Engineer: The target is the ribonuclease P protein component from Psychrobacter: MSNTVSAAANARFTKEQRLLTPAAFREVFDAPERKLHQSHLMAFVRTNDHDKPRVGMAITKRKVPTAVARNLIKRQIREHFRVKAHSLENKDIVFIVKKSIKDIDNKELKNQIINIIKKVEKK

The starting design is an 82-residue minibinder: GIVTLIFFVEIDDYNVTVPVPVVVNEDEEAGSEEALRRRLLRGSQRAYRREKRRLRREGRPPSQEEQLTLDAYQILIFTYAQ

This is the structural model for those sequences.
Amino acid sequence: MSNTVSAAANARFTKEQRLLTPAAFREVFDAPERKLHQSHLMAFVRTNDHDKPRVGMAITKRKVPTAVARNLIKRQIREHFRVKAHSLENKDIVFIVKKSIKDIDNKELKNQIINIIKKVEKK
Amino acid sequence: GIVTLIFFVEIDDYNVTVPVPVVVNEDEEAGSEEALRRRLLRGSQRAYRREKRRLRREGRPPSQEEQLTLDAYQILIFTYAQ
């Protein structure tokens, strides 16, 4: 009766384990197809050979000193990615925090994430 | 001289610490933030190239830790290229 794919697949399809690997990060960094910029964030984009989009992120402690802030950024990126995943094709997207976010609020951070994702959708 | 700075980089849920050797001289104290940025960029580029050459000489696939180290250096390069 119960389809075993739904629950088990969701558990293994966690944000931290299934979206991007260290080797996949390197592939994007070595040959990005696009580099997208906002004032505090940037993203590298590359077409992958999987049947779904993937997202990764990189944050230095110098740019975002507190773990609370780093976790907030990760959560916001993952949430906006999930909402738009159906329109992102087979792209790998790696976000980088290029400037300290101390001078912006959460609404502006969200807007920068959304703007990058919209540019990936636009192709 | 050379001063080695330690950088902490979060890559997704991985935590990576990498050394970045930076060349400094007598007028480093008078340098601007832009001069520091450029030195960090060049130091990160040198560290990245050195690590890549070392791994290529070994001839085996890089371990996960070695892959994360390369990723961390690339992230620093991109960060300080801005």

How does it sit?

Analyst: Every structure and binding effect here is a computed prediction, with no experimental measurement behind it. The binder's first strand pairs with a target strand, its F8, E10 and the adjoining D12 making backbone hydrogen bonds to target K61, I59 and M57. Binder E10 also forms salt bridges with target R70 and K74. The binder's second helix lies across target P22, F25, R26 and F29.

Engineer: One candidate changes the binder from D to G at position 12 and I to T at position 75. D12 contacts target F25, M57 and K74, while I75, on the helix, rests against target F29 and A58.

Analyst: The pair is predicted to be helpful and becomes the template, the design that mutations are added to and judged against. G12 keeps only the backbone bond to target M57, T75 keeps target A58, and binder Y80 now meets target K63. Glycine may ease the turn after the strand, but neither mutation can take the credit alone.

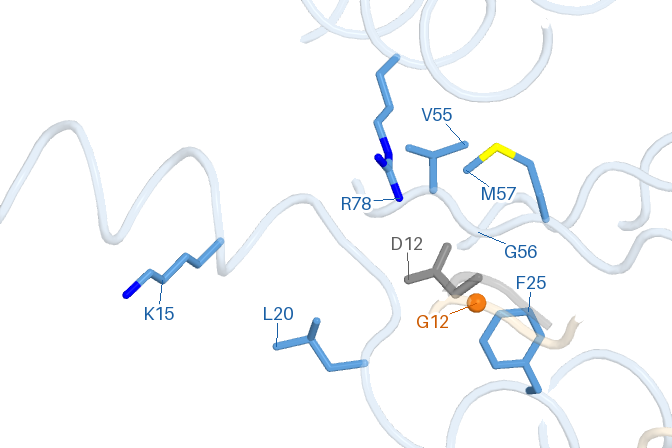
D to G at position 12, old residue gray and new orange, with target residues including F25, M57 and R78 in blue. These views use one predicted model apiece and draw its polar contacts as dashes; the text follows the consensus of the predictions, so the two can differ.

Engineer: What about V to W at position 9? That strand valine sits against target T60.

Analyst: It is predicted to be very harmful. No reliable bound arrangement emerges, perhaps because tryptophan is too bulky to let the strands pair.

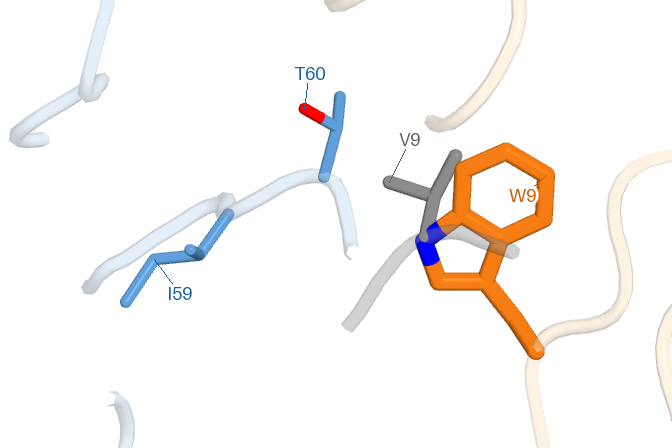
V to W at position 9, overlaid on the template's pose beside target I59 and T60.

Engineer: And F to S at position 8, where phenylalanine lies against target K61 and shares a backbone bond with it?

Analyst: Harmless, by prediction, so the template stays. Serine keeps both interactions, suggesting that the backbone matters more here than the ring.

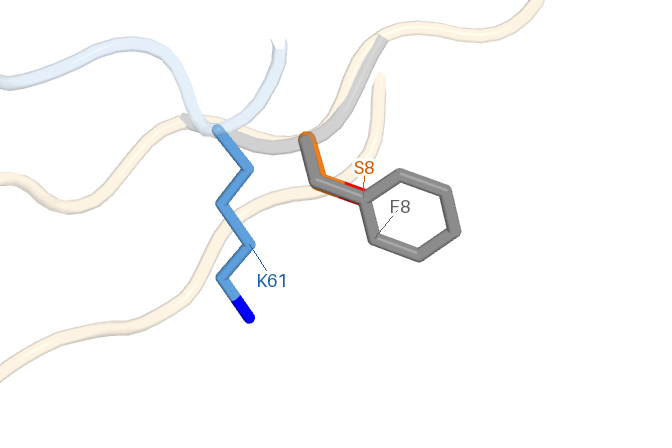
F to S at position 8, beside target K61.

Engineer: Take Q to R at position 67 with Q to N at position 82. Q67 hydrogen-bonds to the backbone of target A23, and the terminal Q82 touches target K98.

Analyst: Together they are predicted to be harmful. Both new residues only graze the target. Arginine may be unwelcome near positively charged target R26, though this candidate cannot separate the mutations.

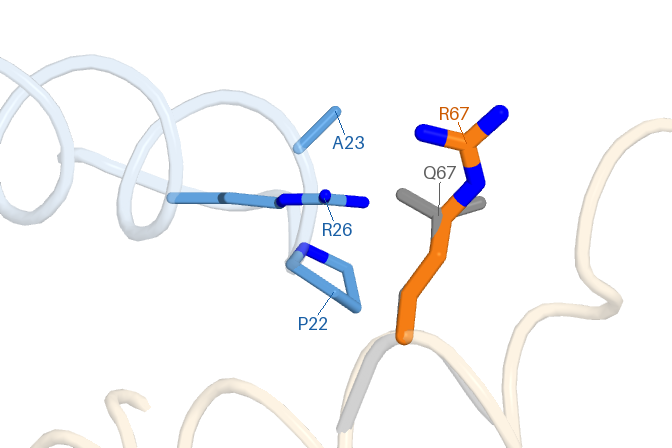
Q to R at position 67, near target P22, A23 and R26.

Engineer: How does Y to Q at position 80 fare? The tyrosine, late in the helix, leans on target K63.

Analyst: The mutation is predicted to be harmful. Glutamine finds no lasting partner, and binder D71 loses touch with target P22. A broad ring probably supports the lysine's long hydrocarbon stem better.

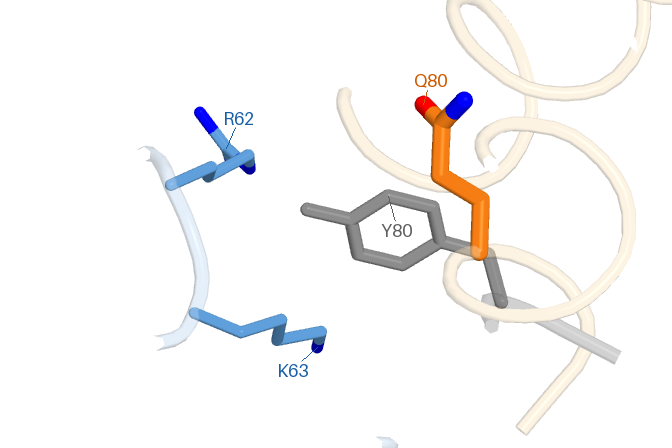
Y to Q at position 80, with target R62 and K63.

Engineer: Binder L68 rests on target P22. What comes of L to M at position 68?

Analyst: That swap is predicted to be harmless and is not carried forward. Methionine covers the same proline, as expected of another greasy side chain. Binder Q67 loses its bond to target A23 without apparent cost.

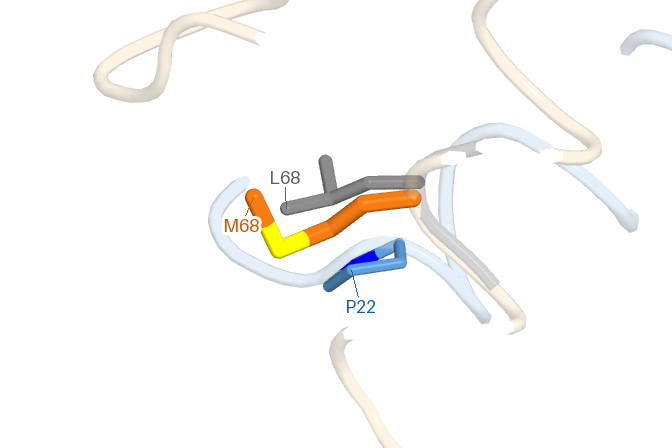
L to M at position 68, beside target P22.

Engineer: Consider V to F at position 9 plus D to E at position 71. V9 touches target T60, while D71 contacts target P22 and R26, hydrogen-bonding to the latter's backbone.

Analyst: This candidate is predicted to be severely harmful, and the binder cannot be placed with confidence. The tryptophan result makes a large ring at position 9 suspect, but glutamate could contribute.

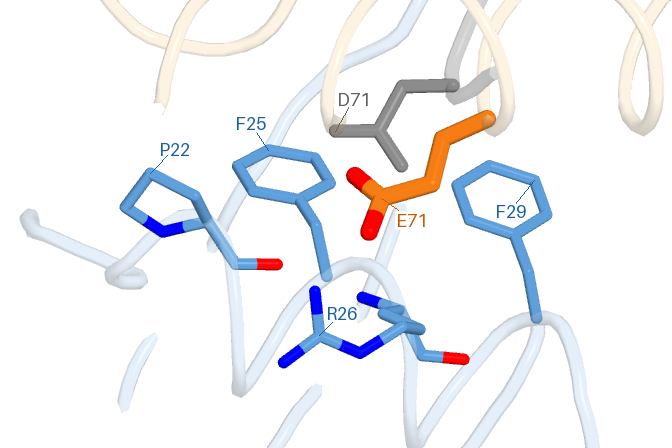
D to E at position 71, among target P22, F25, R26 and F29.

Engineer: What of Y to E at position 14 and Q to E at position 74? Y14, on the second strand, touches target P22. Q74 lies on target F29 and hydrogen-bonds to target D30.

Analyst: Predicted to be very harmful, with no dependable binding position. Losing the ring against proline could matter, as could putting a negative charge beside target D30.

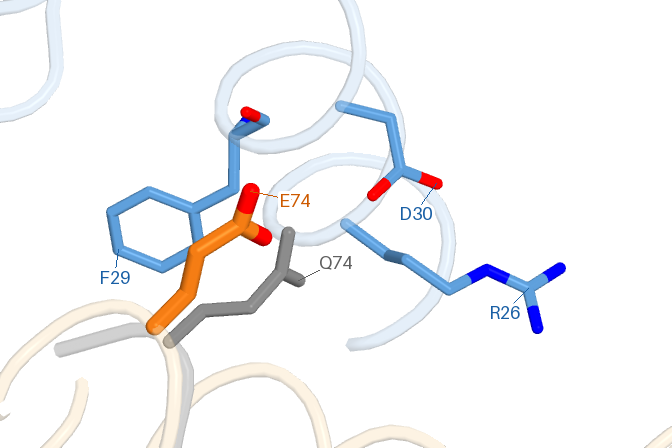
Q to E at position 74, near target R26, F29 and D30.

Engineer: And Q to G at position 82, where glutamine meets target K98?

Analyst: It is predicted to be harmless, leaving the template as it is. Glycine makes no persistent contact, so this side chain seems dispensable. That points toward R67 in the earlier pair, although asparagine is never assessed alone.

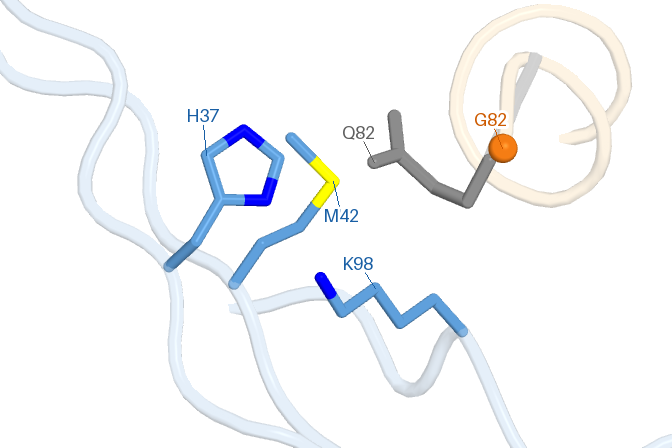
Q to G at position 82, with target H37, M42 and K98.

Engineer: What about D to L at position 71, replacing the aspartate against target P22 and R26?

Analyst: Leucine is predicted to be helpful, and this candidate becomes the template. It nestles among target P22, F25, R26 and F29, while binder T79 gains contact with target K98. The rings and the arginine's stem form a largely nonpolar patch, which likely suits leucine better than a charged group that must shed water.

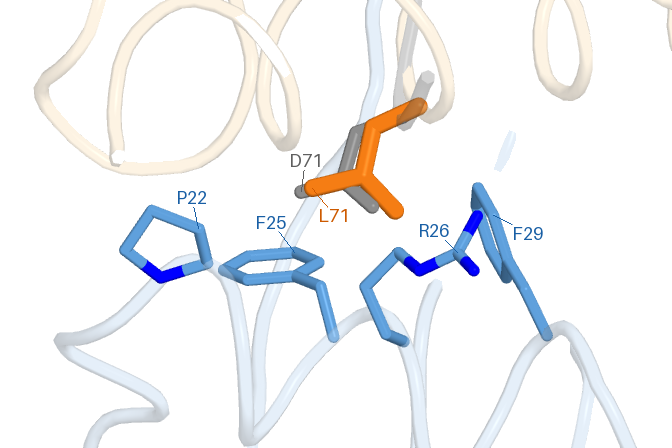
D to L at position 71, among target P22, F25, R26 and F29.

Engineer: On that template, how is Q to A at position 74? The glutamine still contacts target F29 and D30.

Analyst: Alanine is predicted to be harmless but is not adopted. It stays against target F29 and gives up the hydrogen bond to target D30, so that bond appears to add little.

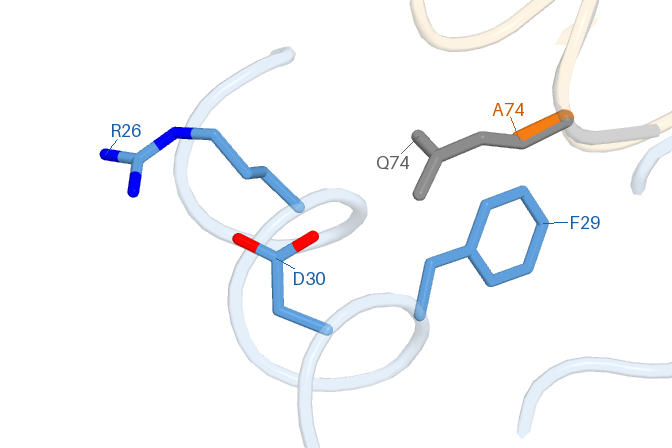
Q to A at position 74, near target R26, F29 and D30.

Engineer: And L to V at position 71, where leucine spans target P22, F25, R26 and F29?

Analyst: The change is predicted to be harmless, and the template keeps leucine. Valine no longer reaches the proline but holds the rest, so a smaller nonpolar side chain seems sufficient.

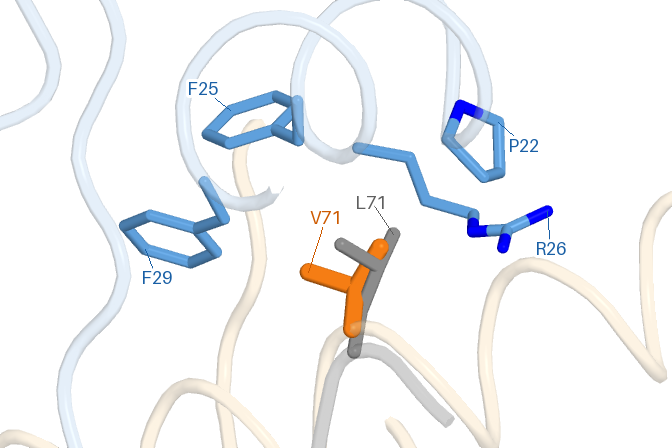
L to V at position 71, with target P22, F25, R26 and F29.

Engineer: Another candidate pairs I to V at position 11 with L to S at position 76. I11 presses on target F25, and L76 only brushes target T60.

Analyst: Jointly they are predicted to be harmless, and neither is kept. V11 still meets target F25 and S76 remains peripheral, which may explain the tolerance. Target T60 trades contact with binder V9 for binder T79.

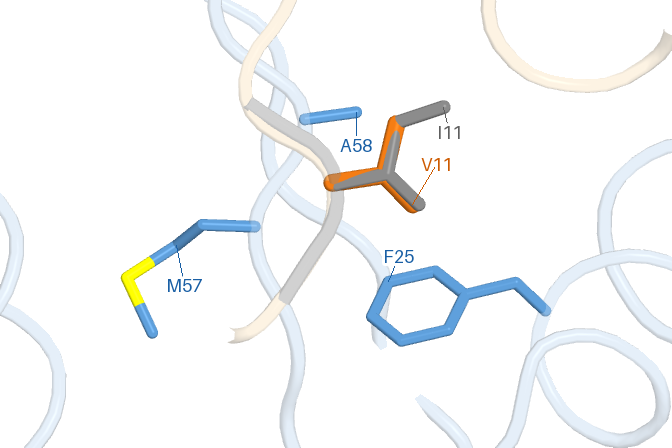
I to V at position 11, beside target F25, M57 and A58.

Engineer: How about F to G at position 7 with L to Y at position 71? F7 lies against target R62, and L71 occupies the nonpolar patch.

Analyst: The combination is predicted to be harmful. G7 has no stable contact. Y71 covers the patch and hydrogen-bonds to the backbone of target P22 and R26, but other contacts go, including binder F78 with target F29. Tyrosine may crowd the helix, or glycine may loosen the strand.

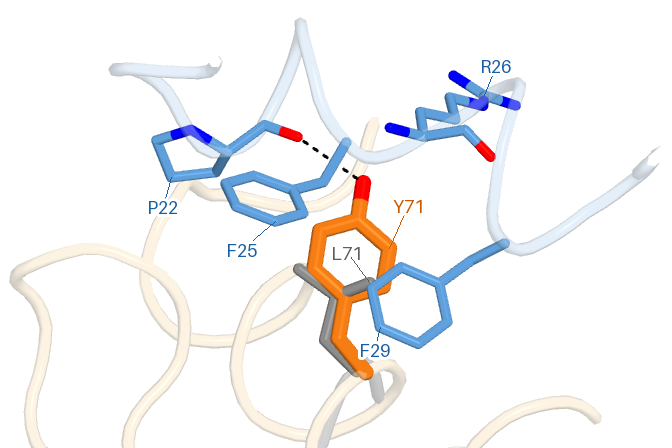
L to Y at position 71, among target P22, F25, R26 and F29.

Engineer: Take V to S at position 9 and E to L at position 10. V9 touches target T60, while E10 pairs with target I59 and forms salt bridges to target R70 and K74.

Analyst: These are predicted to be very harmful together. The binder shifts, leaving S9 with glancing contacts and L10 against target F13, V55 and K74. The backbone bonds to target I59 and K61 disappear. Losing the charge pairing, the strand-favoring valine or both plausibly unseats the strand.

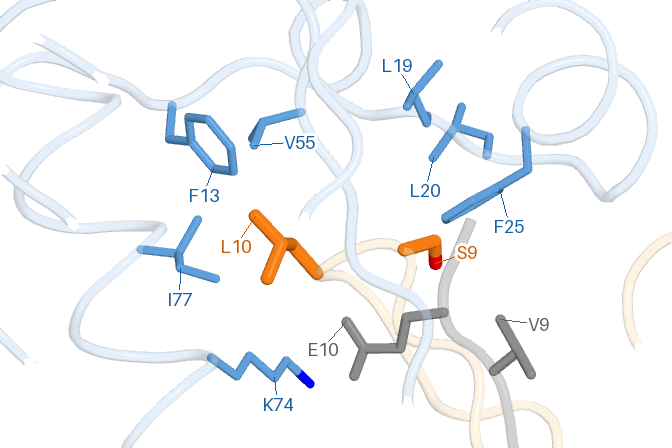
E to L at position 10 and V to S at position 9, with the template overlaid on the new pose near target F13, F25, V55 and K74.

Engineer: What about F to E at position 8 with Q to R at position 64? The old residues contact target K61 and P22, respectively.

Analyst: This pair is predicted to be harmless, and the template stands. Both contacts persist, binder N15 gains a hydrogen bond to target K61, and binder L76 settles against target T60. The contacts do not explain why these additions bring no gain.

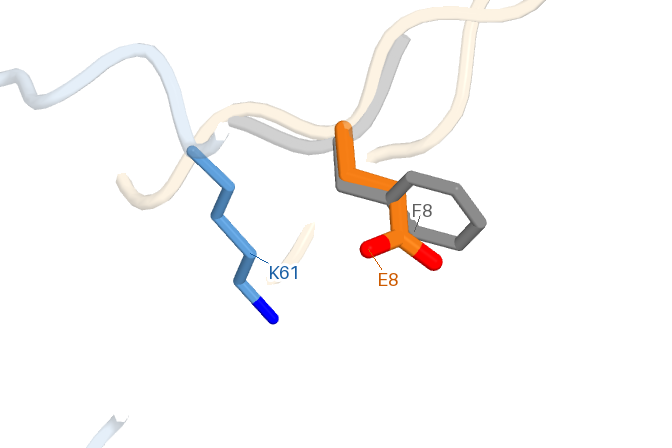
F to E at position 8, beside target K61.

Engineer: Which design comes out best overall?

Analyst: The one carrying D to G at position 12, D to L at position 71 and I to T at position 75. It is predicted to be far better than the start, with a confidently modelled interface: GIVTLIFFVEIGDYNVTVPVPVVVNEDEEAGSEEALRRRLLRGSQRAYRREKRRLRREGRPPSQEEQLTLLAYQTLIFTYAQ

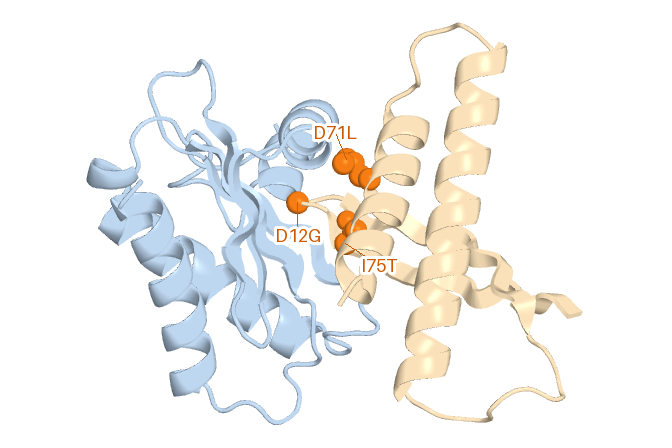
The whole final complex, target pale blue and binder pale orange, with side chains that differ from the start as orange spheres.

Engineer: So what does this target want from a binder?

Analyst: The predictions favor a strand paired along target M57 to K61, with compact valine at binder position 9, glutamate at 10 facing target R70 and K74, and a branched nonpolar residue at 11. On the helix, they favor leucine or valine at 71 against target F25 and F29, and tyrosine at 80 against target K63. Binder F78 sits on target F29, F44 and I96 but is never varied. Binder G12 and T75 are favored as a pair, while positions 8, 68, 74 and 82 tolerate some change.

They disfavor tryptophan at 9, aspartate at 71 and glutamine at 80. Less certainly, because the evidence comes from paired mutations, they caution against glycine at 7, phenylalanine or serine at 9, leucine at 10, glutamate at 14, 71 or 74, arginine at 67 and tyrosine at 71.